The starting design is an antibody Fv that finds no confident pose on its target, an ArsR-family transcriptional regulator from Pseudomonadota.

Target sequence: MTPATHGPTPSEMDGLFAALGDSTRRGVFFALMEKEQSIGELAQPLGITLSGLGQHIRVLEAARLVRTRKVGRERRCAIDPDGLERLETFARLQRTLWRSRFDALRRVVEE

Starting design: VH: EVQLQQSGAELVRPGALVKLSCKASGFDLTDYAIHWVKQRPEQGLEWIGWIYPVDGSTIYDPRFRGKASITADTSSNTAYLQLSSLTSEDAAVYYCATDIGFDDDDKDYWGQGTTLTVSA VL: DIQMTQSPSSLFASLGGKVTITCKASQDISNFLAWFQHKPGKGPRLLIHYASTLQPGIPSRFSGSGSGRDYSFSISNLEPEDIATYYCLQEYRLVTFGGGTKLEIK

Predicted starting complex, target first:
């Protein structure tokens, strides 16, 4: 599969932006970038209920930005590498398109 | 059957310390967070804080820091609210309640309430 | 700290009628708002969460709406069992109850 055909769809990008468009969800995401944590460890510094955190985590998990698992009796959260890869792919694709316009302009100026 | 059973009414002196209990029946306390809520008759409901017993995490409303201490004993399936340096303003009904985690369909459970009286 | 202003503080209504209760948050709480019913001698009962989502087993004559800072709760076709005090609650950051609305039916 070529990189051009593997980029996120518009619907996938809508999901990623909706998930990270909230400051609390960005706080969760950044906390998990540092380490895997339990839901209690995440909720405590954010000052939110576990019900409230659960709603945020469901949005992040649906966007495949985080994943959760039950370890014994704990619910643990971690970054989903697939989400980071999709964000990187989007950014790289946009940069490639931007450069192709820049290269086309250079050819016009040099002729 | 699923319920939260709270300890009975308490009559205590000003300056004393009291520990109220909230025992879960029909479910495992470690699957939930437990909240404590205070009610005075003319002043409605006030949230005190919560505990997530599986990892011991707690959060308190700033007005209750230094007043309230929330703990849980997973072996007895019981959560506790400890109140220190009691005054007449602490006289109230105290409720415990579940906070739903990730894995369950969403029914809240509330204890019946514990009346705390503070008499000089 | 997020403050919740609930109005009115008390309310009289007729059987079969409709009432509406409002809550205003001091900041945007992104629909992290719930409505509770509290009857004397019992613990509170969750009716609505996330501003408008009705809990299982709660009759559809209860409804919630709103967004941002401004939220409403309505009971239609009032029944005698609806005599209670109603509270809003935000859980966007910490937990704050509204002041409550005591509903009485004539």

The structures and binding effects described here are computed and would need experimental confirmation. The prefixes H: and L: mark the antibody's heavy and light chains, each numbered sequentially; unprefixed residues belong to the target. Each trial modifies the current lead, initially the starting design, and is compared with it.

## Trial 1

Q: What does H:H35→N do at a CDR-H1 position with no established contacts?

A: The replacement is predicted to be deleterious and is dropped. With neither design settling on the target, contacts cannot explain why.

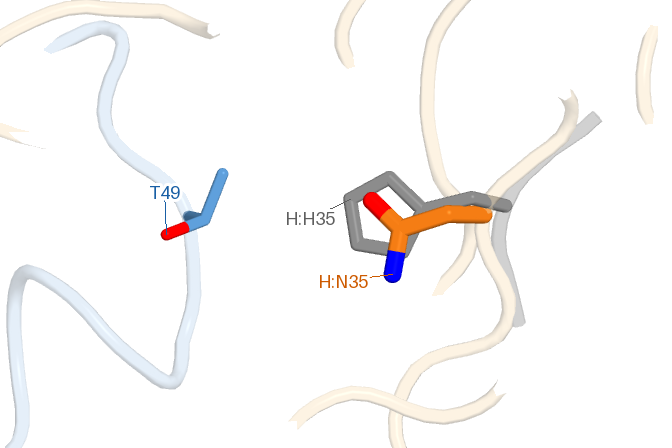
H:H35→N near T49, with the old side chain gray, the new one orange and the target blue. Here and below, any dashes link polar atoms that lie close in one sampled model; some don't hold up in repeat predictions, and the text doesn't count them.

## Trial 2

Q: How does H:T30→D + L:E91→L + L:Y92→N + L:L94→I fare, changing CDR-H1 and CDR-L3 residues with no known partners?

A: Together they are predicted to be deleterious. CDR-L3 gives up an acid and an aromatic ring, but the pose stays uncertain and no single replacement can be blamed.

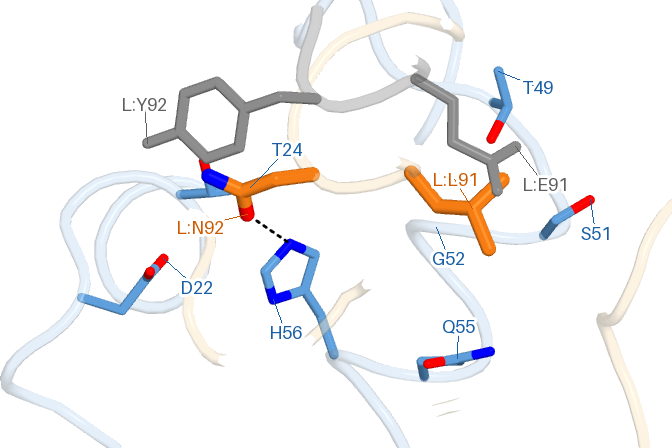
L:E91→L and L:Y92→N with D22, Q55 and H56.

## Trial 3

Q: What follows from H:H35→R + H:Y52→L + H:D55→P + L:L94→D, at unplaced positions in CDR-H1, CDR-H2 and CDR-L3?

A: The prediction is deleterious. Charge, aromatic surface and backbone flexibility change together, and no reliable pose emerges. The starting design stays.

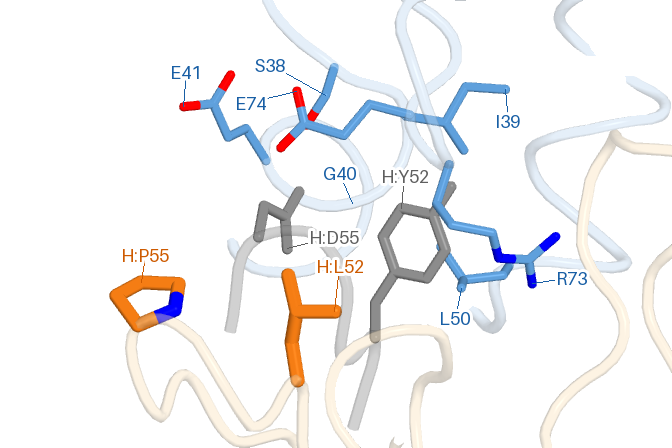
H:Y52→L and H:D55→P with I39, L50 and R73.

## Trial 4

Q: What about H:T30→D alone, where the CDR-H1 threonine has no assigned contact?

A: The added negative charge is predicted to be neutral and is not kept. Placement remains unresolved, but trial 2's loss now seems to involve its light-chain replacements.

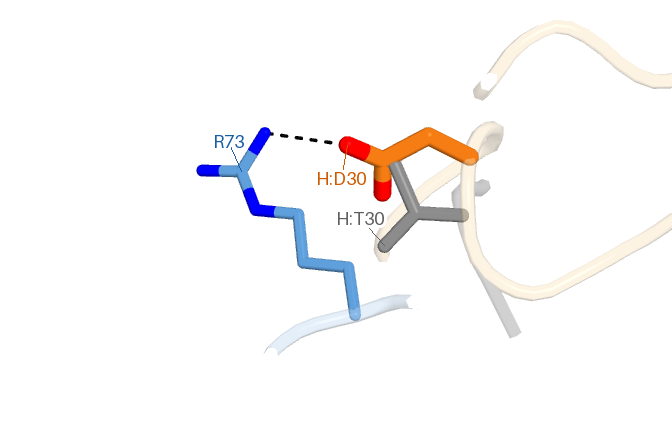
H:T30→D beside R73.

## Trial 5

Q: How does H:Y52→D affect CDR-H2, where the tyrosine's partners are unknown?

A: A deleterious effect is predicted. Neither design docks convincingly, so the value of a ring over a short acid is only an inference.

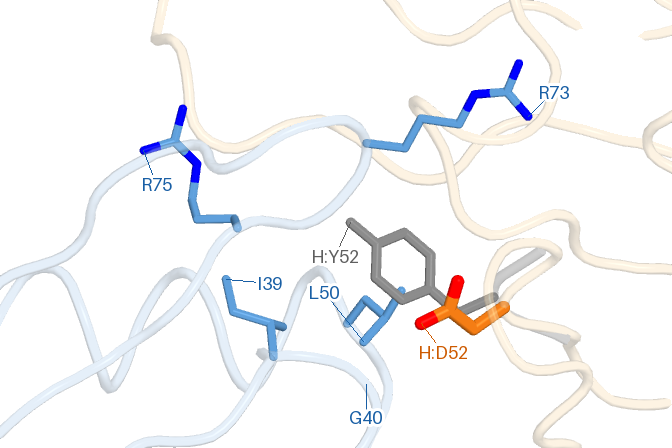
H:Y52→D with I39, L50, R73 and R75.

## Trial 6

Q: Two CDR-H3 aspartates have no defined contacts. What does H:D99→N + H:D103→T do?

A: Removing both charges is predicted to be deleterious. Acids might suit this arginine-rich target, though there is no dependable pose to support that.

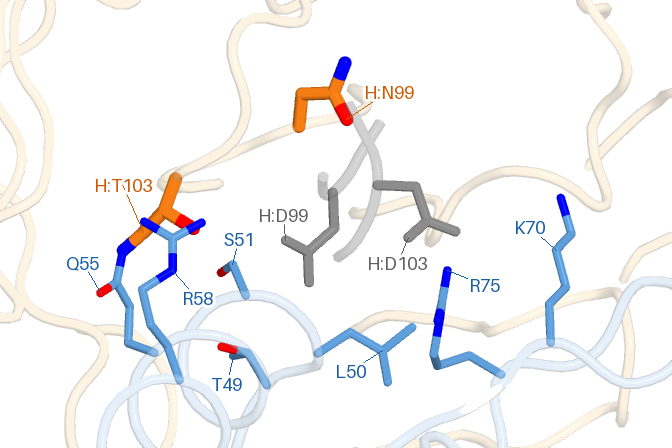
H:D99→N and H:D103→T with S51, K70 and R75.

## Trial 7

Q: What comes of H:A33→P + H:Y52→F + H:D103→K + L:Y92→V, at unplaced sites in all three heavy-chain CDRs and CDR-L3?

A: This set is predicted to be deleterious and leaves the pose uncertain. The proline, lost hydroxyl, reversed charge and lost ring cannot be judged separately.

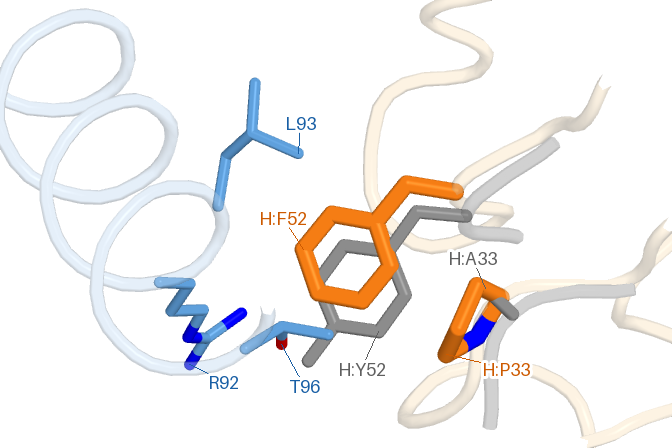
H:Y52→F and H:A33→P with R92, L93 and T96, the old binder laid onto the new pose.

## Trial 8

Q: How does H:W50→F fare in CDR-H2, where the tryptophan has no established partner?

A: It is predicted to be neutral. The smaller ring seems tolerated but brings no settled pose, and the current lead is unchanged.

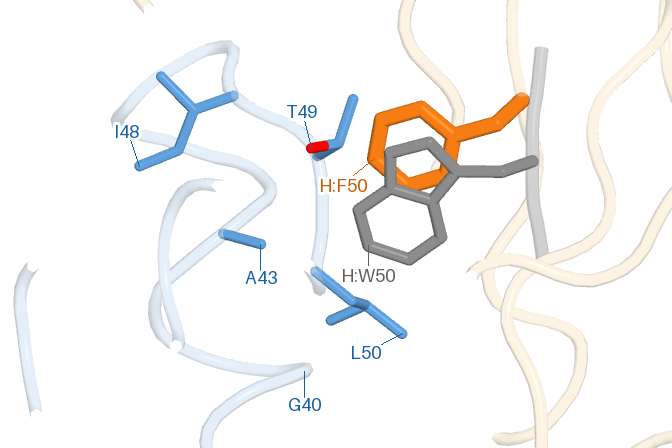
H:W50→F with I48, T49 and L50.

## Trial 9

Q: What does H:Y52→R + H:F102→V do to unplaced aromatics in CDR-H2 and CDR-H3?

A: The pair is predicted to be deleterious. Losing two rings may cost packing surface, but no trustworthy contacts are available to show it.

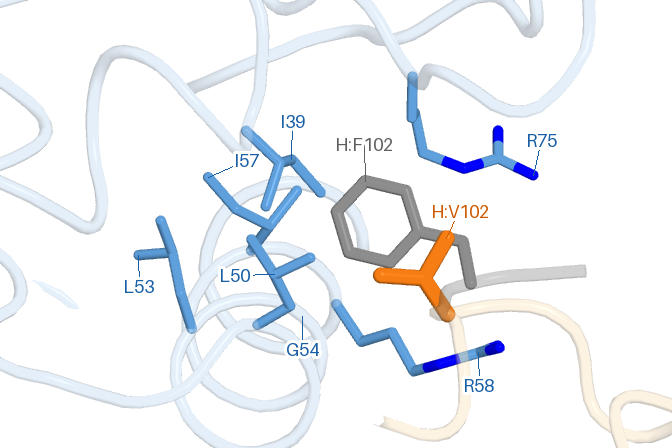
H:F102→V with I39, G54, I57 and R58.

## Trial 10

Q: What follows from H:T30→Y + H:D31→N + H:W50→F + L:Y92→F, at CDR-H1, CDR-H2 and CDR-L3 sites without known contacts?

A: The predicted result is deleterious, again without a clear pose. Since H:W50→F alone is neutral, the loss probably involves at least one of the other three.

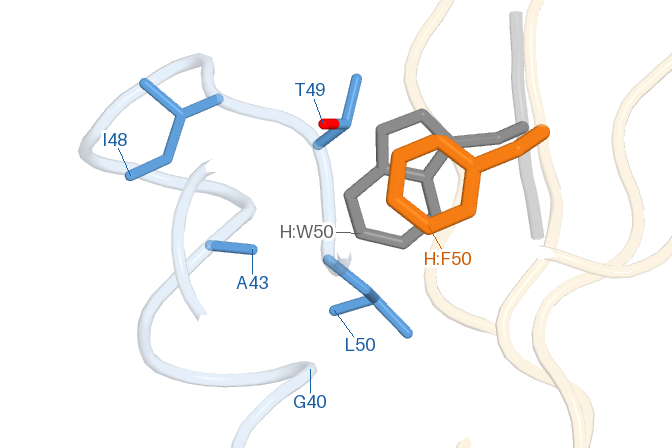
H:W50→F with A43, I48 and T49.

## Trial 11

Q: How does H:W50→F + H:F102→Y fare, at CDR-H2 and CDR-H3 aromatics with no defined partners?

A: The pair is predicted to be beneficial and becomes the current lead, now with a defined pose. H:F50 rests against loop residues I48 and T49. H:Y102 lies against I39, G54, I57, R58 and R75, hydrogen-bonding to E61 and, through its own backbone, to R58.

Only H:F102→Y separates this design from trial 8, so the hydroxyl makes the difference in this background. It probably anchors the ring by reaching E61.

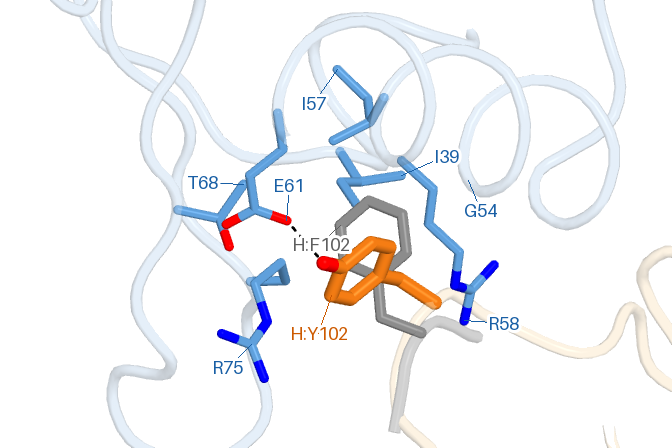
H:F102→Y with I39, I57, R58, E61 and R75.

## Trial 12

Q: In CDR-H3, H:I100 makes a backbone-to-backbone hydrogen bond with S51. What does H:I100→N do?

A: It is predicted to be neutral and is not adopted. The asparagine only grazes L50, the S51 bond disappears, and H:D99 stops packing against T49. These losses do not explain the unchanged outcome.

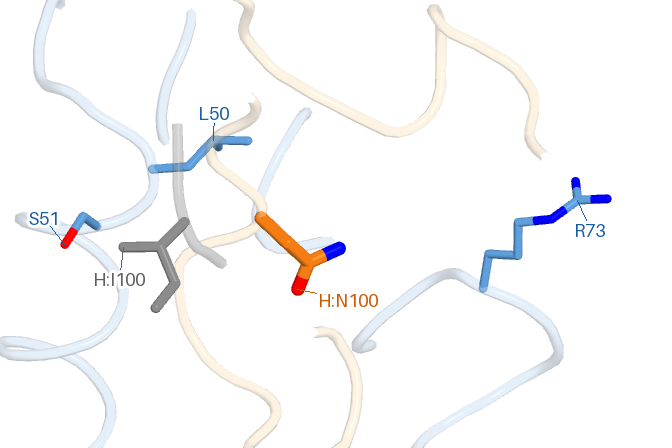
H:I100→N with L50, S51 and R73.

## Trial 13

Q: What comes of H:T30→D + H:D55→K + H:S57→R + H:I100→H? H:T30 has no steady contact, H:D55 and H:S57 in CDR-H2 skim Q44, and H:I100 bonds to the S51 backbone.

A: The combination is predicted to be beneficial, and all four replacements enter the current lead. H:R57 hydrogen-bonds to the backbone of Q44 and P45, where a long donor suits the carbonyls near a helix end. H:H100 keeps the S51 bond and adds packing there. H:D30 and H:K55 gain no contacts, and H:D99 loses its packing on T49. The arginine and histidine are plausible contributors, but neither is isolated.

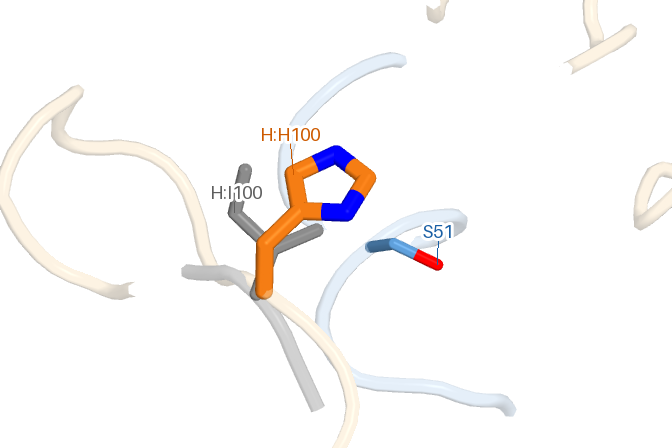
H:I100→H beside S51.

## Trial 14

Q: H:D104 in CDR-H3 brushes R58, and L:Y50 in CDR-L2 leans on Q55. How does H:D104→Q + L:Y50→I fare?

A: A deleterious effect is predicted, so neither is kept. H:Q104 still brushes R58, L:I50 scarcely reaches Q55, and H:H100 loses its S51 backbone bond. Removing an acid near R58 or introducing a branched side chain may shift the fit; the trial cannot separate them.

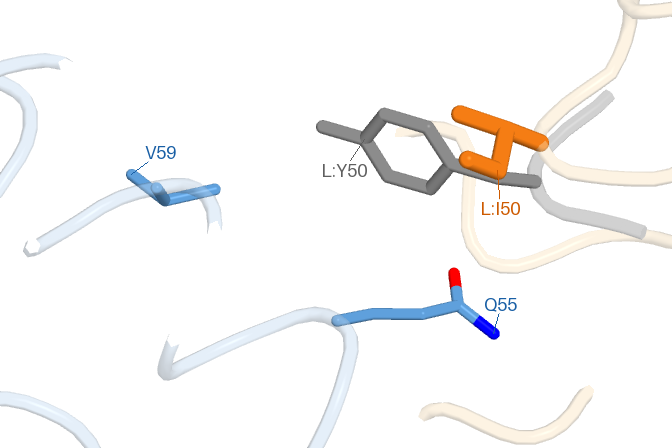
L:Y50→I with Q55 and V59.

## Trial 15

Q: H:H100 packs against S51 and bonds to its backbone. What does H:H100→W do?

A: The tryptophan is predicted to be deleterious and is discarded. It retains only glancing contact with S51, and L:Y92 stops packing against D22. Asparagine loses the same backbone bond without penalty in trial 12, so the likelier problem is bulk disturbing the wider interface.

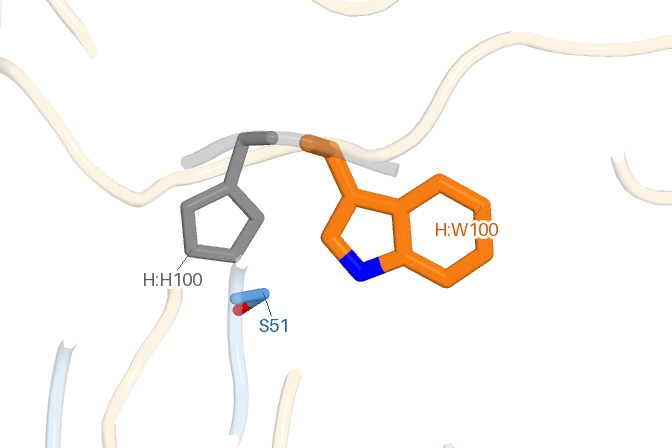
H:H100→W beside S51.

## Trial 16

Q: What follows from H:F50→K + H:Y102→N + L:Y92→R + L:V95→S? H:F50 covers I48 and T49, and H:Y102 occupies the site around I57 and E61. In CDR-L3, L:Y92 bonds to D22 and packs against it and H56, while L:V95 grazes T49.

A: This set is predicted to be strongly deleterious, and the current lead stands. The antibody no longer has a reliable pose. Removing three contacting rings probably dismantles much of the packing, though their individual shares are unknown.

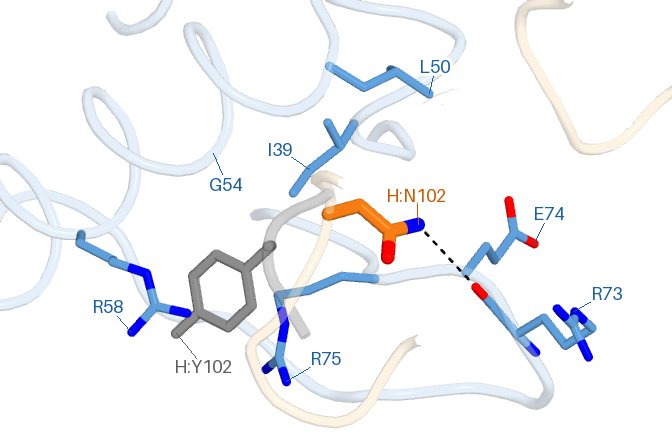
H:Y102→N with I39, G54, R58 and R75.

## Trial 17

Q: H:Y52 lies against A43, Q44 and L50 and bonds to the backbone of I48 and L50. How does H:Y52→K fare?

A: The lysine is predicted to be strongly deleterious and is rejected. It bonds to the backbone of A43, L46 and I48, but packs only against A43. Those bonds apparently cannot replace a broad ring covering Q44 and L50, consistent with the loss from aspartate in trial 5.

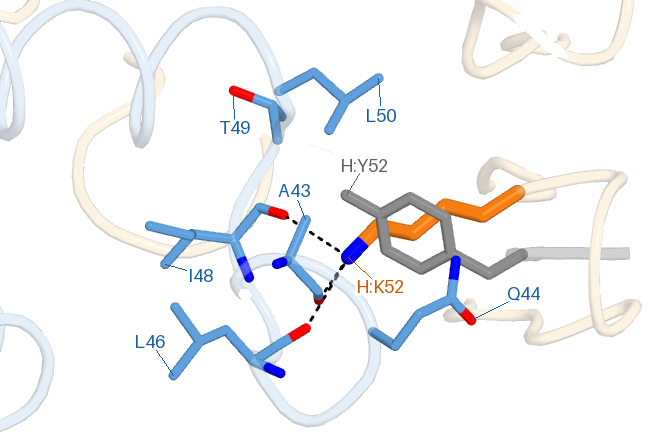
H:Y52→K with A43, Q44, L46, I48 and L50.

## Trial 18

Q: What does L:Y50→S do, where the CDR-L2 tyrosine rests on Q55?

A: It is predicted to be beneficial and joins the current lead. The serine only lightly meets Q55 and R58, but L:E91 gains a hydrogen bond to Q55. A small polar side chain may give Q55 room to reach that partner. Isoleucine in trial 14 is bulkier and nonpolar, though its accompanying replacement clouds the comparison.

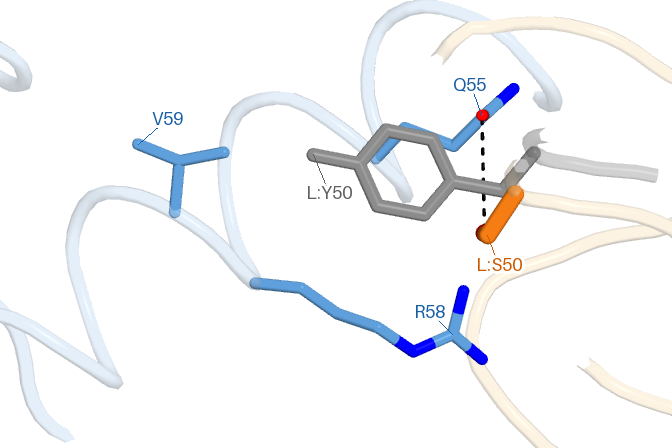
L:Y50→S with Q55, R58 and V59.

## The resulting design

The best design overall is that of trial 18, carrying H:T30→D + H:W50→F + H:D55→K + H:S57→R + H:I100→H + H:F102→Y + L:Y50→S. It is predicted to be far better than the start, with moderate confidence in its interface.

Final design: VH: EVQLQQSGAELVRPGALVKLSCKASGFDLDDYAIHWVKQRPEQGLEWIGFIYPVKGRTIYDPRFRGKASITADTSSNTAYLQLSSLTSEDAAVYYCATDHGYDDDDKDYWGQGTTLTVSA VL: DIQMTQSPSSLFASLGGKVTITCKASQDISNFLAWFQHKPGKGPRLLIHSASTLQPGIPSRFSGSGSGRDYSFSISNLEPEDIATYYCLQEYRLVTFGGGTKLEIK

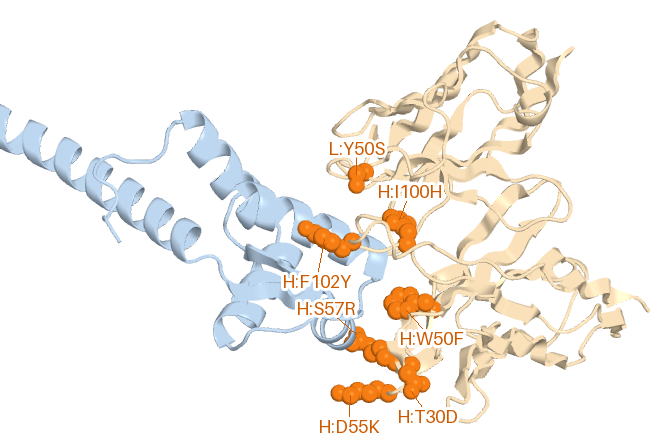
The whole final complex, with the target pale blue, the binder pale orange and side chains that differ from the start as orange spheres.

## What this target wants

The predictions favor aromatic anchors with polar groups positioned to bond. Tyrosine at H:102 packs among I39, G54, I57, R58 and R75 and, in the final model, hydrogen-bonds to E61 and T68. Tyrosine at H:52 covers A43, Q44 and L50 while bonding to the I48 backbone. Beside it, H:F50 meets I48 and T49, and H:H35 meets T49. On the light chain, L:F32 lies against G52, Q55 and H56, and L:Y92 links D22 and H56.

Polar contacts surround these rings, though their separate contributions are untested. H:D99 bonds to the backbone of L50 and S51, H:H100 to that of S51, and H:R57 to that of Q44 and P45. H:D103 forms salt bridges with K70 and R75, and L:E91 bonds to Q55, apparently helped by a small serine at L:50.

The predictions argue against lysine or aspartate at H:52, tryptophan at H:100 and asparagine at H:35, as well as removing both H:D99 and H:D103 or several anchoring rings at once.